Editing an antibody against a DUF538 family protein

The target, a DUF538 family protein from Pentapetalae (possibly one domain of it): MQKPLPELLKDYDLAVGIFPRDATNYEFNEETGKLTVYIPSICEVGYKDSSVLRFSTTVTGYLEKGKLADIDGMKTKVMIWVKVSCISADGGKLHFTAGMKKNQE

The starting antibody Fv: VH: QVQLVQSGAEVRKPGASTKVSCKASGYTFTSYNMHWVRQAPGQGLEWMGIINPDDDDTTYAQKLQGRVTMTRDTSTSTVYMELSSLRSEDTAVYYCARILGEHIRYLSALAYWGQGTLVTVSS VL: QSVLTQPSSVSGTPGQRVTISCSGSSSKIGGVGVNWYQQLPGTAPKLLIYGNDDRPSGVPDRFSGSKSGTSASLAISGLQSEDEADYYCAARESRGYTLVFGGGTKLTVL

The site centres on the target's greasy Val78–Met79–Ile80 loop. Heavy His35, heavy Trp47 and light Arg92 rest against Met79, while heavy Ile50 and Asp57 meet Ile80. Numbering is sequential along each chain, and residues not marked heavy or light are the target's. Every structure and binding effect here is computed, not measured.

1. Up, down or flat: binding after heavy Ile51→Leu and Asn52→Pro, with light Gly96→Ser and Leu99→Tyr? The old heavy residues graze Ile80, light Leu99 brushes Met79, and light Gly96 has no steady contact. Prediction: flat. Heavy Pro52 packs against Ile80 and light Tyr99 against Met79, but heavy Asp55 loses its salt bridge to Lys75. Gains and losses may cancel. The starting design remains the running best.

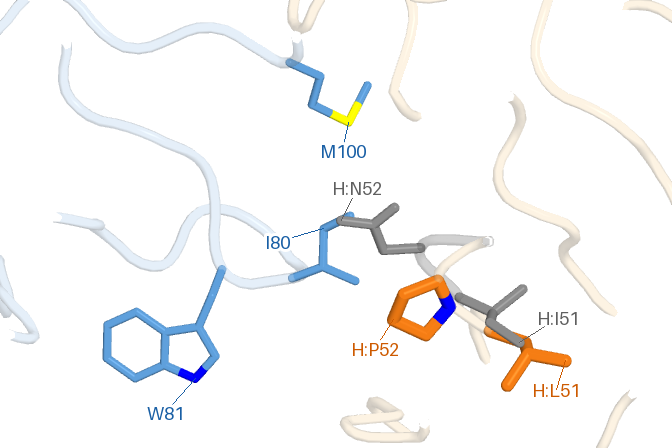
Heavy Asn52→Pro and Ile51→Leu near Ile80 and Trp81, with old side chains gray, new ones orange and target residues blue. Only one of the repeated predictions is pictured each time, with dashes for its possible hydrogen bonds; the discussion ignores those that don't recur across predictions.

2. Would you expect heavy Tyr32→Trp and Glu102→Ile, with light Arg95→Ile and Tyr97→Leu, to loosen the hold? Heavy Glu102 skims the Met100 region, light Tyr97 lies against Lys77 and Met79, and the others lack steady contacts. Prediction: no, it is about unchanged. Heavy Ile102 and Ile104 form backbone hydrogen bonds with Ala98 and Phe96, perhaps offset by heavy Leu107 leaving Met79 and Ile80. Nothing is kept.

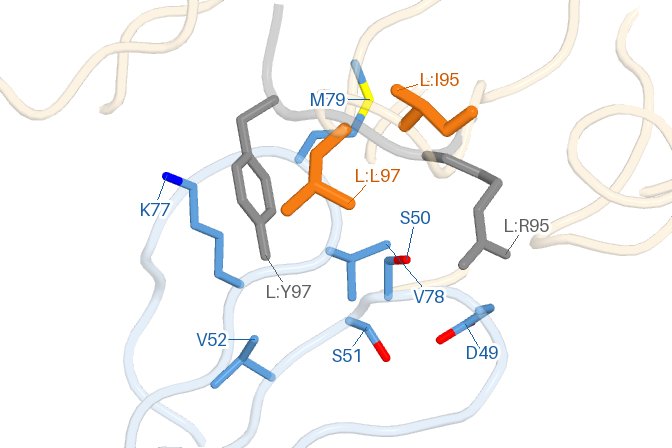
Light Tyr97→Leu and Arg95→Ile near Ser50, Lys77 and Met79.

3. Does heavy Asn33→Leu with light Thr98→Glu improve binding, or is it a liability? The old residues only brush Ile80 and Met79, respectively. Prediction: it improves binding. Heavy Leu33 nestles against Ile80, Val82 and Met100, while light Glu98 stays peripheral. Hydrogen bonds also appear from heavy Asn52 to Trp81's backbone and light Arg92 to Asp49's. Leucine plausibly suits this oily patch better than a polar amide, though it isn't tested alone. Both edits join the running best.

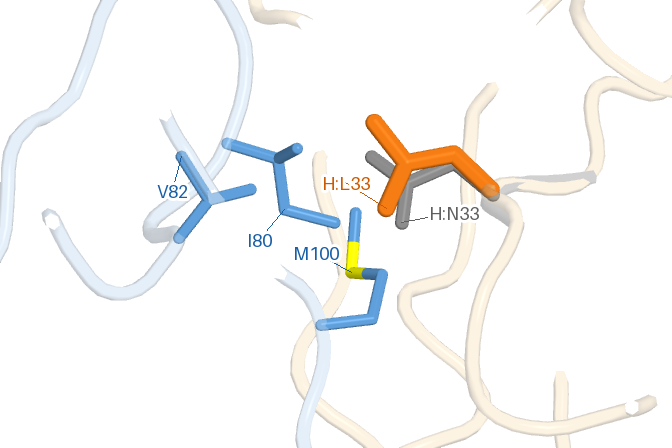
Heavy Asn33→Leu beside Ile80, Val82 and Met100, with the old binder laid onto the new pose.

4. Is heavy Asp54→Tyr, with light Arg95→Ser and Tyr97→Ile, harmful or helpful? Heavy Asp54 grazes Lys83, light Arg95 grazes Ser50, and light Tyr97 covers Lys77 through Met79. Prediction: harmful. Heavy Tyr54 reaches Met100, but light Ile97 makes only glancing contact and light Arg92 loses its Asp49 bond. The short, branched isoleucine may cover too little surface. The edits are dropped.

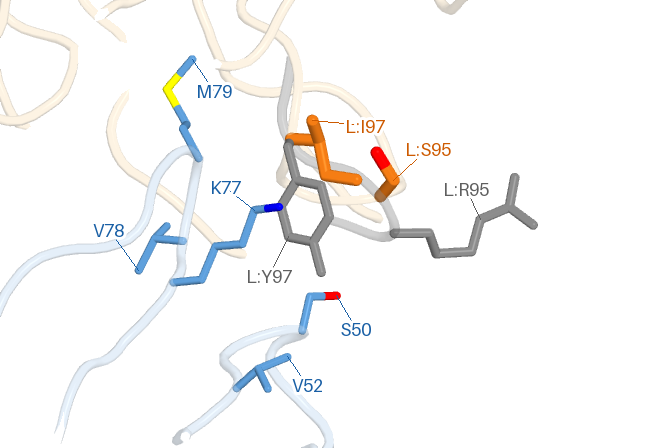
Light Tyr97→Ile and Arg95→Ser near Ser50, Lys77 and Met79.

5. What's the verdict on heavy Asp54→Glu, with light Gly96→Thr and Tyr97→Arg? Heavy Asp54 and light Tyr97 sit as before, and light Gly96 skims Ser50 and Val78. Prediction: favourable, binding improves. Light Arg97 hydrogen-bonds to Ser50's backbone and lies along Lys77 despite their like charges. The other new residues make little contact, so arginine's long reach to the backbone is the likeliest explanation. All three carry forward.

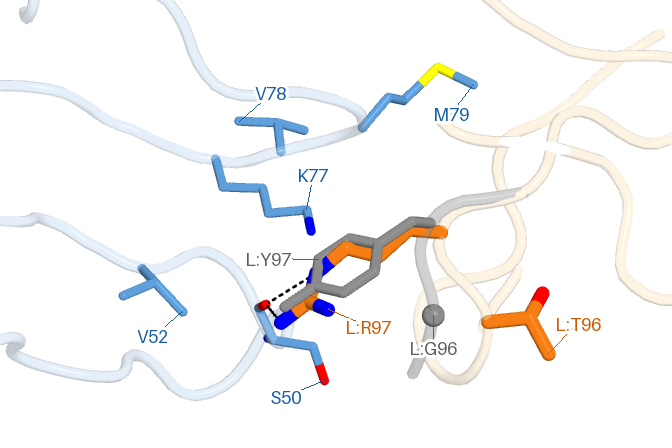
Light Tyr97→Arg and Gly96→Thr near Ser50 and Lys77.

6. Up, down or flat after heavy His35→Leu and Ile51→Val, with light Ser94→Thr and Arg97→Glu? Heavy His35 presses on Met79, light Arg97 bonds to Ser50, and the others touch lightly. Prediction: down. Heavy Leu35 loses Met79, and light Glu97 trades Ser50 for Met79's backbone without pairing with Lys77. Heavy Asn52's Trp81 bond also goes. These losses probably outweigh the gains, and the running best stands.

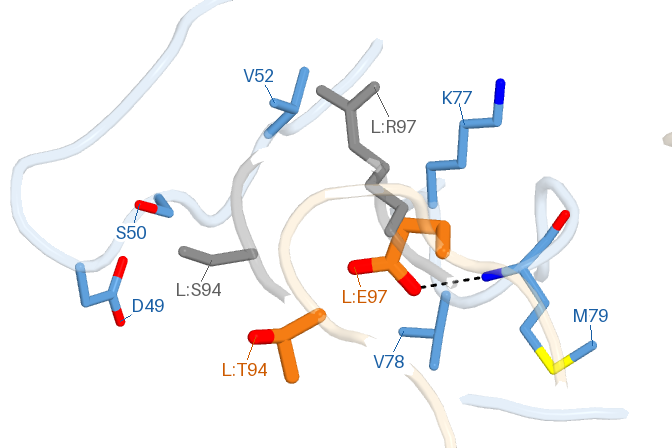
Light Arg97→Glu and Ser94→Thr near Ser50, Lys77 and Met79.

7. Would you expect heavy Arg105→Lys and light Asp54→Asn to loosen the hold? Neither old residue touches the target steadily. Prediction: no, it stays about the same. The replacements make no steady contact either, which likely explains it. Neither is kept.

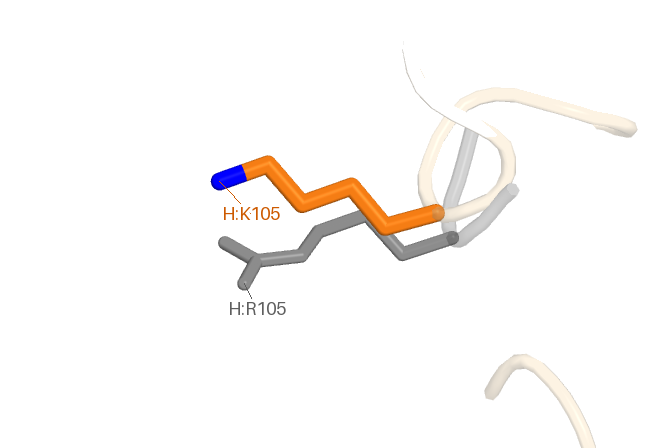
Heavy Arg105→Lys, with no target residue close enough to draw.

8. Are heavy Leu33→Asp, Asp57→Ala and Ile104→Val, with light Leu99→Gly, an improvement or a liability? Heavy Leu33 and Asp57 meet Ile80, heavy Ile104 touches Thr76 and Ala98, and light Leu99 brushes Met79. Prediction: a severe liability. The complex cannot be placed with confidence, so its contacts are unknown. Putting a charge against oily Ile80 and Val82 is one suspect. All are discarded.

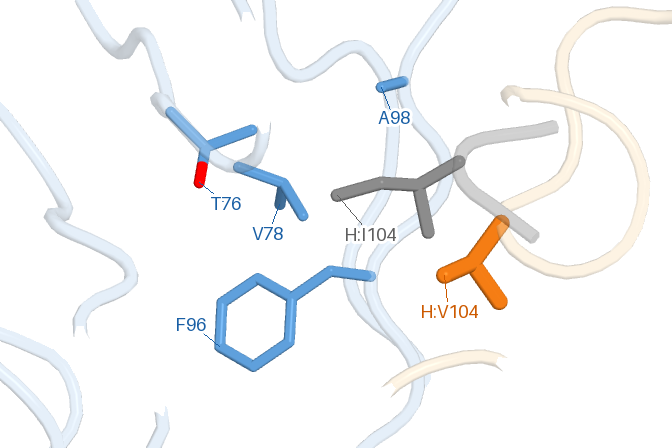
Heavy Ile104→Val near Thr76, Phe96 and Ala98, with the variant laid onto the earlier design's pose.

9. Harmful or helpful: heavy Ile50→Leu, Asp57→Val and Thr59→Ile, with light Arg97→Met? Heavy Ile50 and Asp57 flank Ile80, while heavy Thr59 and light Arg97 bond to the backbone of Met79 and Ser50, respectively. Prediction: very harmful. Heavy Ile59 and light Met97 still make contact, but their side chains cannot form those bonds, and heavy Val57 hardly reaches Ile80. Extra grease seems a poor substitute for polar anchors. None is kept.

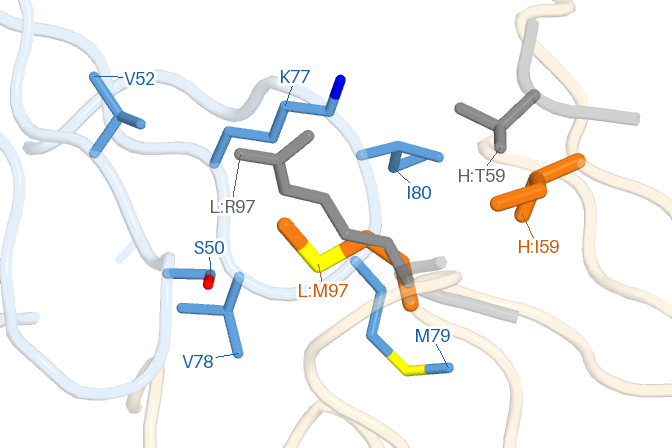
Light Arg97→Met and heavy Thr59→Ile near Ser50, Met79 and Ile80.

10. What's the verdict on heavy Glu54→Asp with light Arg92→Trp? Heavy Glu54 grazes Met100, and light Arg92 bonds to the backbone of Asp49 and Val78. Prediction: unfavourable, with much weaker binding. Heavy Asp54 gains a salt bridge to Lys83, but light Trp92 packs against Val78 and Met79 without either bond. Earlier running bests tolerate heavy Asp54, so suspicion falls on the tryptophan. Both are dropped.

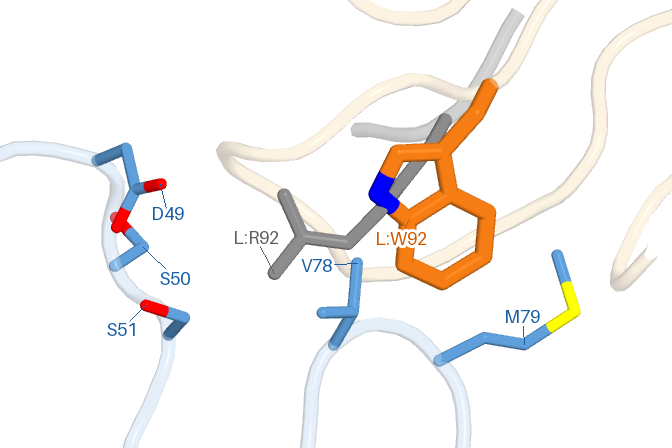
Light Arg92→Trp near Asp49, Val78 and Met79.

11. Up, down or flat after heavy Leu33→Ile, Ile50→Phe and Asp57→Thr? All three old residues press on Ile80, and heavy Leu33 also on Val82. Prediction: far down. No reliable pose emerges to explain it, though altered branching and a bulky ring might spoil the fit around Ile80. The running best stands.

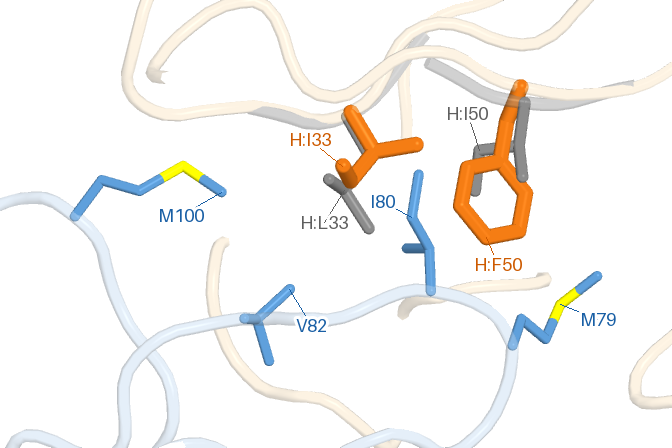
Heavy Leu33→Ile and Ile50→Phe near Ile80 and Val82, with the variant laid onto the earlier design's pose.

12. Would you expect heavy Ile51→Val, Leu107→Ile and Ser108→Tyr, with light Arg97→Lys, to loosen the hold? Heavy Leu107 rests on Val78, light Arg97 bonds to Ser50, and the others graze Ile80 or Met79. Prediction: yes, it loosens greatly. Heavy Ile107 and Tyr108 pack against Met79, but light Lys97 misses Ser50 and light Arg92 loses both backbone bonds. Positive charge alone apparently cannot replace arginine, and crowding may contribute. Nothing is kept.

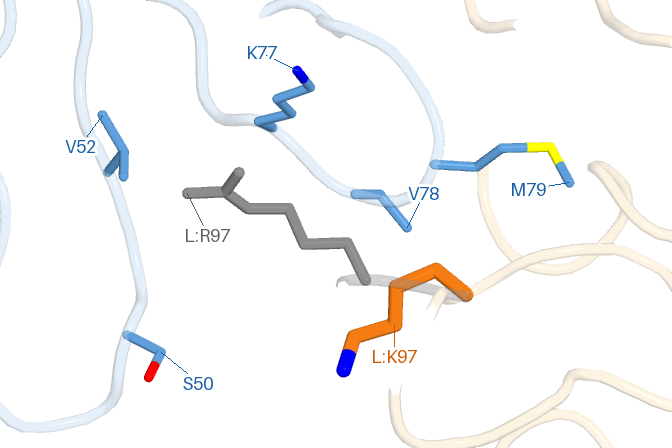
Light Arg97→Lys near Ser50, Val78 and Met79.

13. Do heavy Ser31→Val, Ile51→Leu and Asp55→Glu improve binding, or are they a liability? Heavy Ser31 sits against Met100, and the others skim Ile80 and Lys75. Prediction: neither, they are about neutral. Heavy Val31 keeps the Met100 contact, and heavy Glu55 forms a salt bridge with Lys75, perhaps too exposed to water to matter. The running best is unchanged.

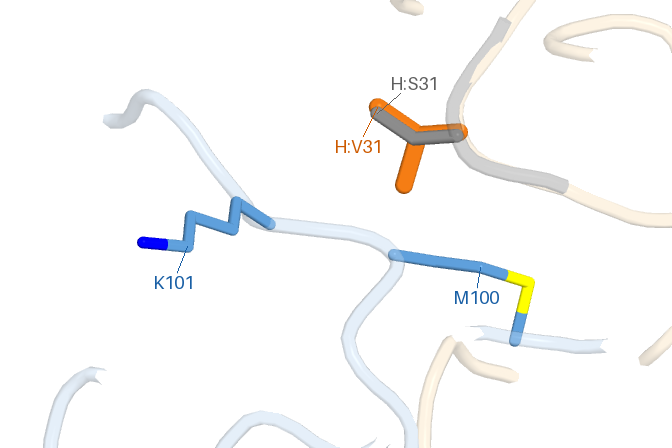
Heavy Ser31→Val beside Met100 and Lys101.

14. Harmful or helpful: heavy Glu102→Leu, His103→Ile and Ile104→Val, with light Ser94→Ala? Heavy Ile104 touches Thr76 and Ala98, its two neighbours skim the Phe96–Ala98 strand, and light Ser94 brushes Asp49 and Ser50. Prediction: helpful. Heavy Leu102 and Val104 pack against that strand and pair backbone to backbone with Ala98 and Phe96. Light Ala94 meets Asp49 and makes a backbone hydrogen bond with Ser50. Similar strand pairing brings no net gain in trial 2, so the accompanying packing may matter too. All four carry forward.

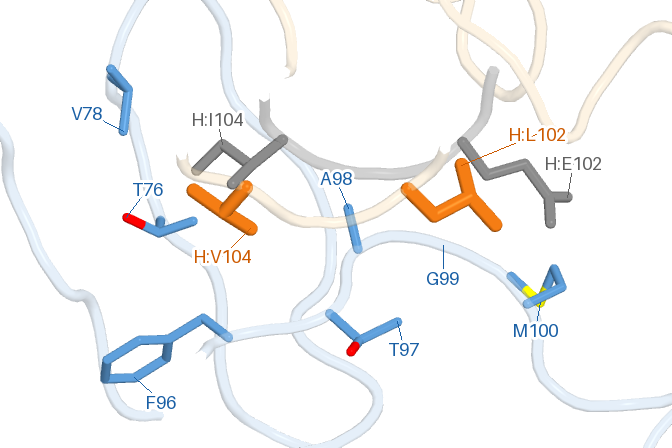
Heavy Ile104→Val and Glu102→Leu along Phe96, Thr97 and Ala98.

15. What's the verdict on heavy Leu102→Phe and Leu107→Ile, with light Arg95→Tyr? The leucines rest on Ala98 and Val82, and light Arg95 grazes Ser50. Prediction: unfavourable, with weaker binding. Heavy Phe102 keeps its backbone bond but packs against Met100 instead, and heavy Ile107 shifts to Val78 and Met79. Leucine's shape may fit better, though the contacts don't settle it. The edits are dropped.

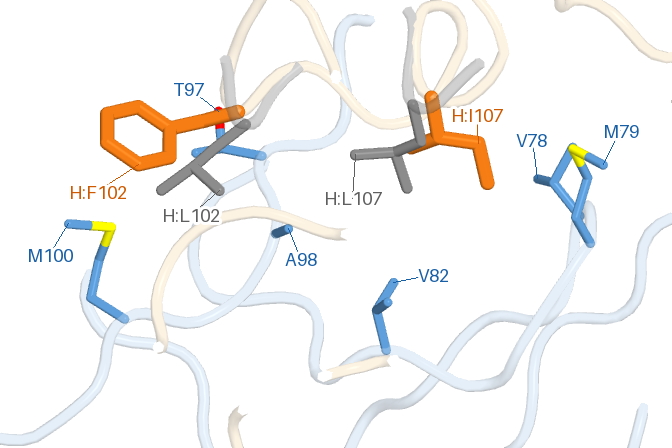
Heavy Leu102→Phe and Leu107→Ile near Val78, Val82, Ala98 and Met100.

The overall best combines the edits of trials 3, 5 and 14 and is predicted, with a confident interface, to bind far better than the start: VH: QVQLVQSGAEVRKPGASTKVSCKASGYTFTSYLMHWVRQAPGQGLEWMGIINPEDDDTTYAQKLQGRVTMTRDTSTSTVYMELSSLRSEDTAVYYCARILGLIVRYLSALAYWGQGTLVTVSS VL: QSVLTQPSSVSGTPGQRVTISCSGSSSKIGGVGVNWYQQLPGTAPKLLIYGNDDRPSGVPDRFSGSKSGTSASLAISGLQSEDEADYYCAAREARTRELVFGGGTKLTVL

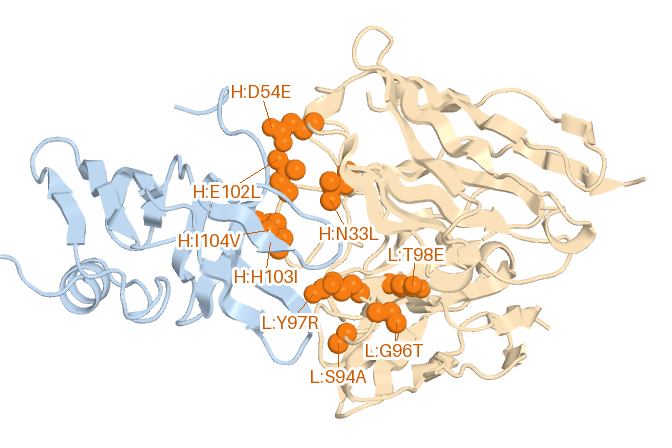
The final complex, target pale blue and binder pale orange, with side chains that differ from the start as orange spheres.

What does this target want? Edits come in groups, so individual preferences are inferences. The predictions favor a snug cradle for the loop: heavy His35 and Trp47 on Met79, heavy Leu33, Ile50 and Asp57 around Ile80, and heavy Leu107 on Val82. They favor aliphatic side chains at heavy 102 and 104, pairing with the Phe96–Ala98 strand, and a small alanine at light 94. They also favor hydrogen-bond donors that reach the target's backbone: heavy Asn52 and Thr59, and light Arg92 and Arg97.

The predictions argue against trading those donors for greasy side chains, substituting lysine or glutamate for light Arg97, putting isoleucine at heavy 107, or disturbing the cradle around Ile80. Added salt bridges at the rim bring no evident predicted benefit.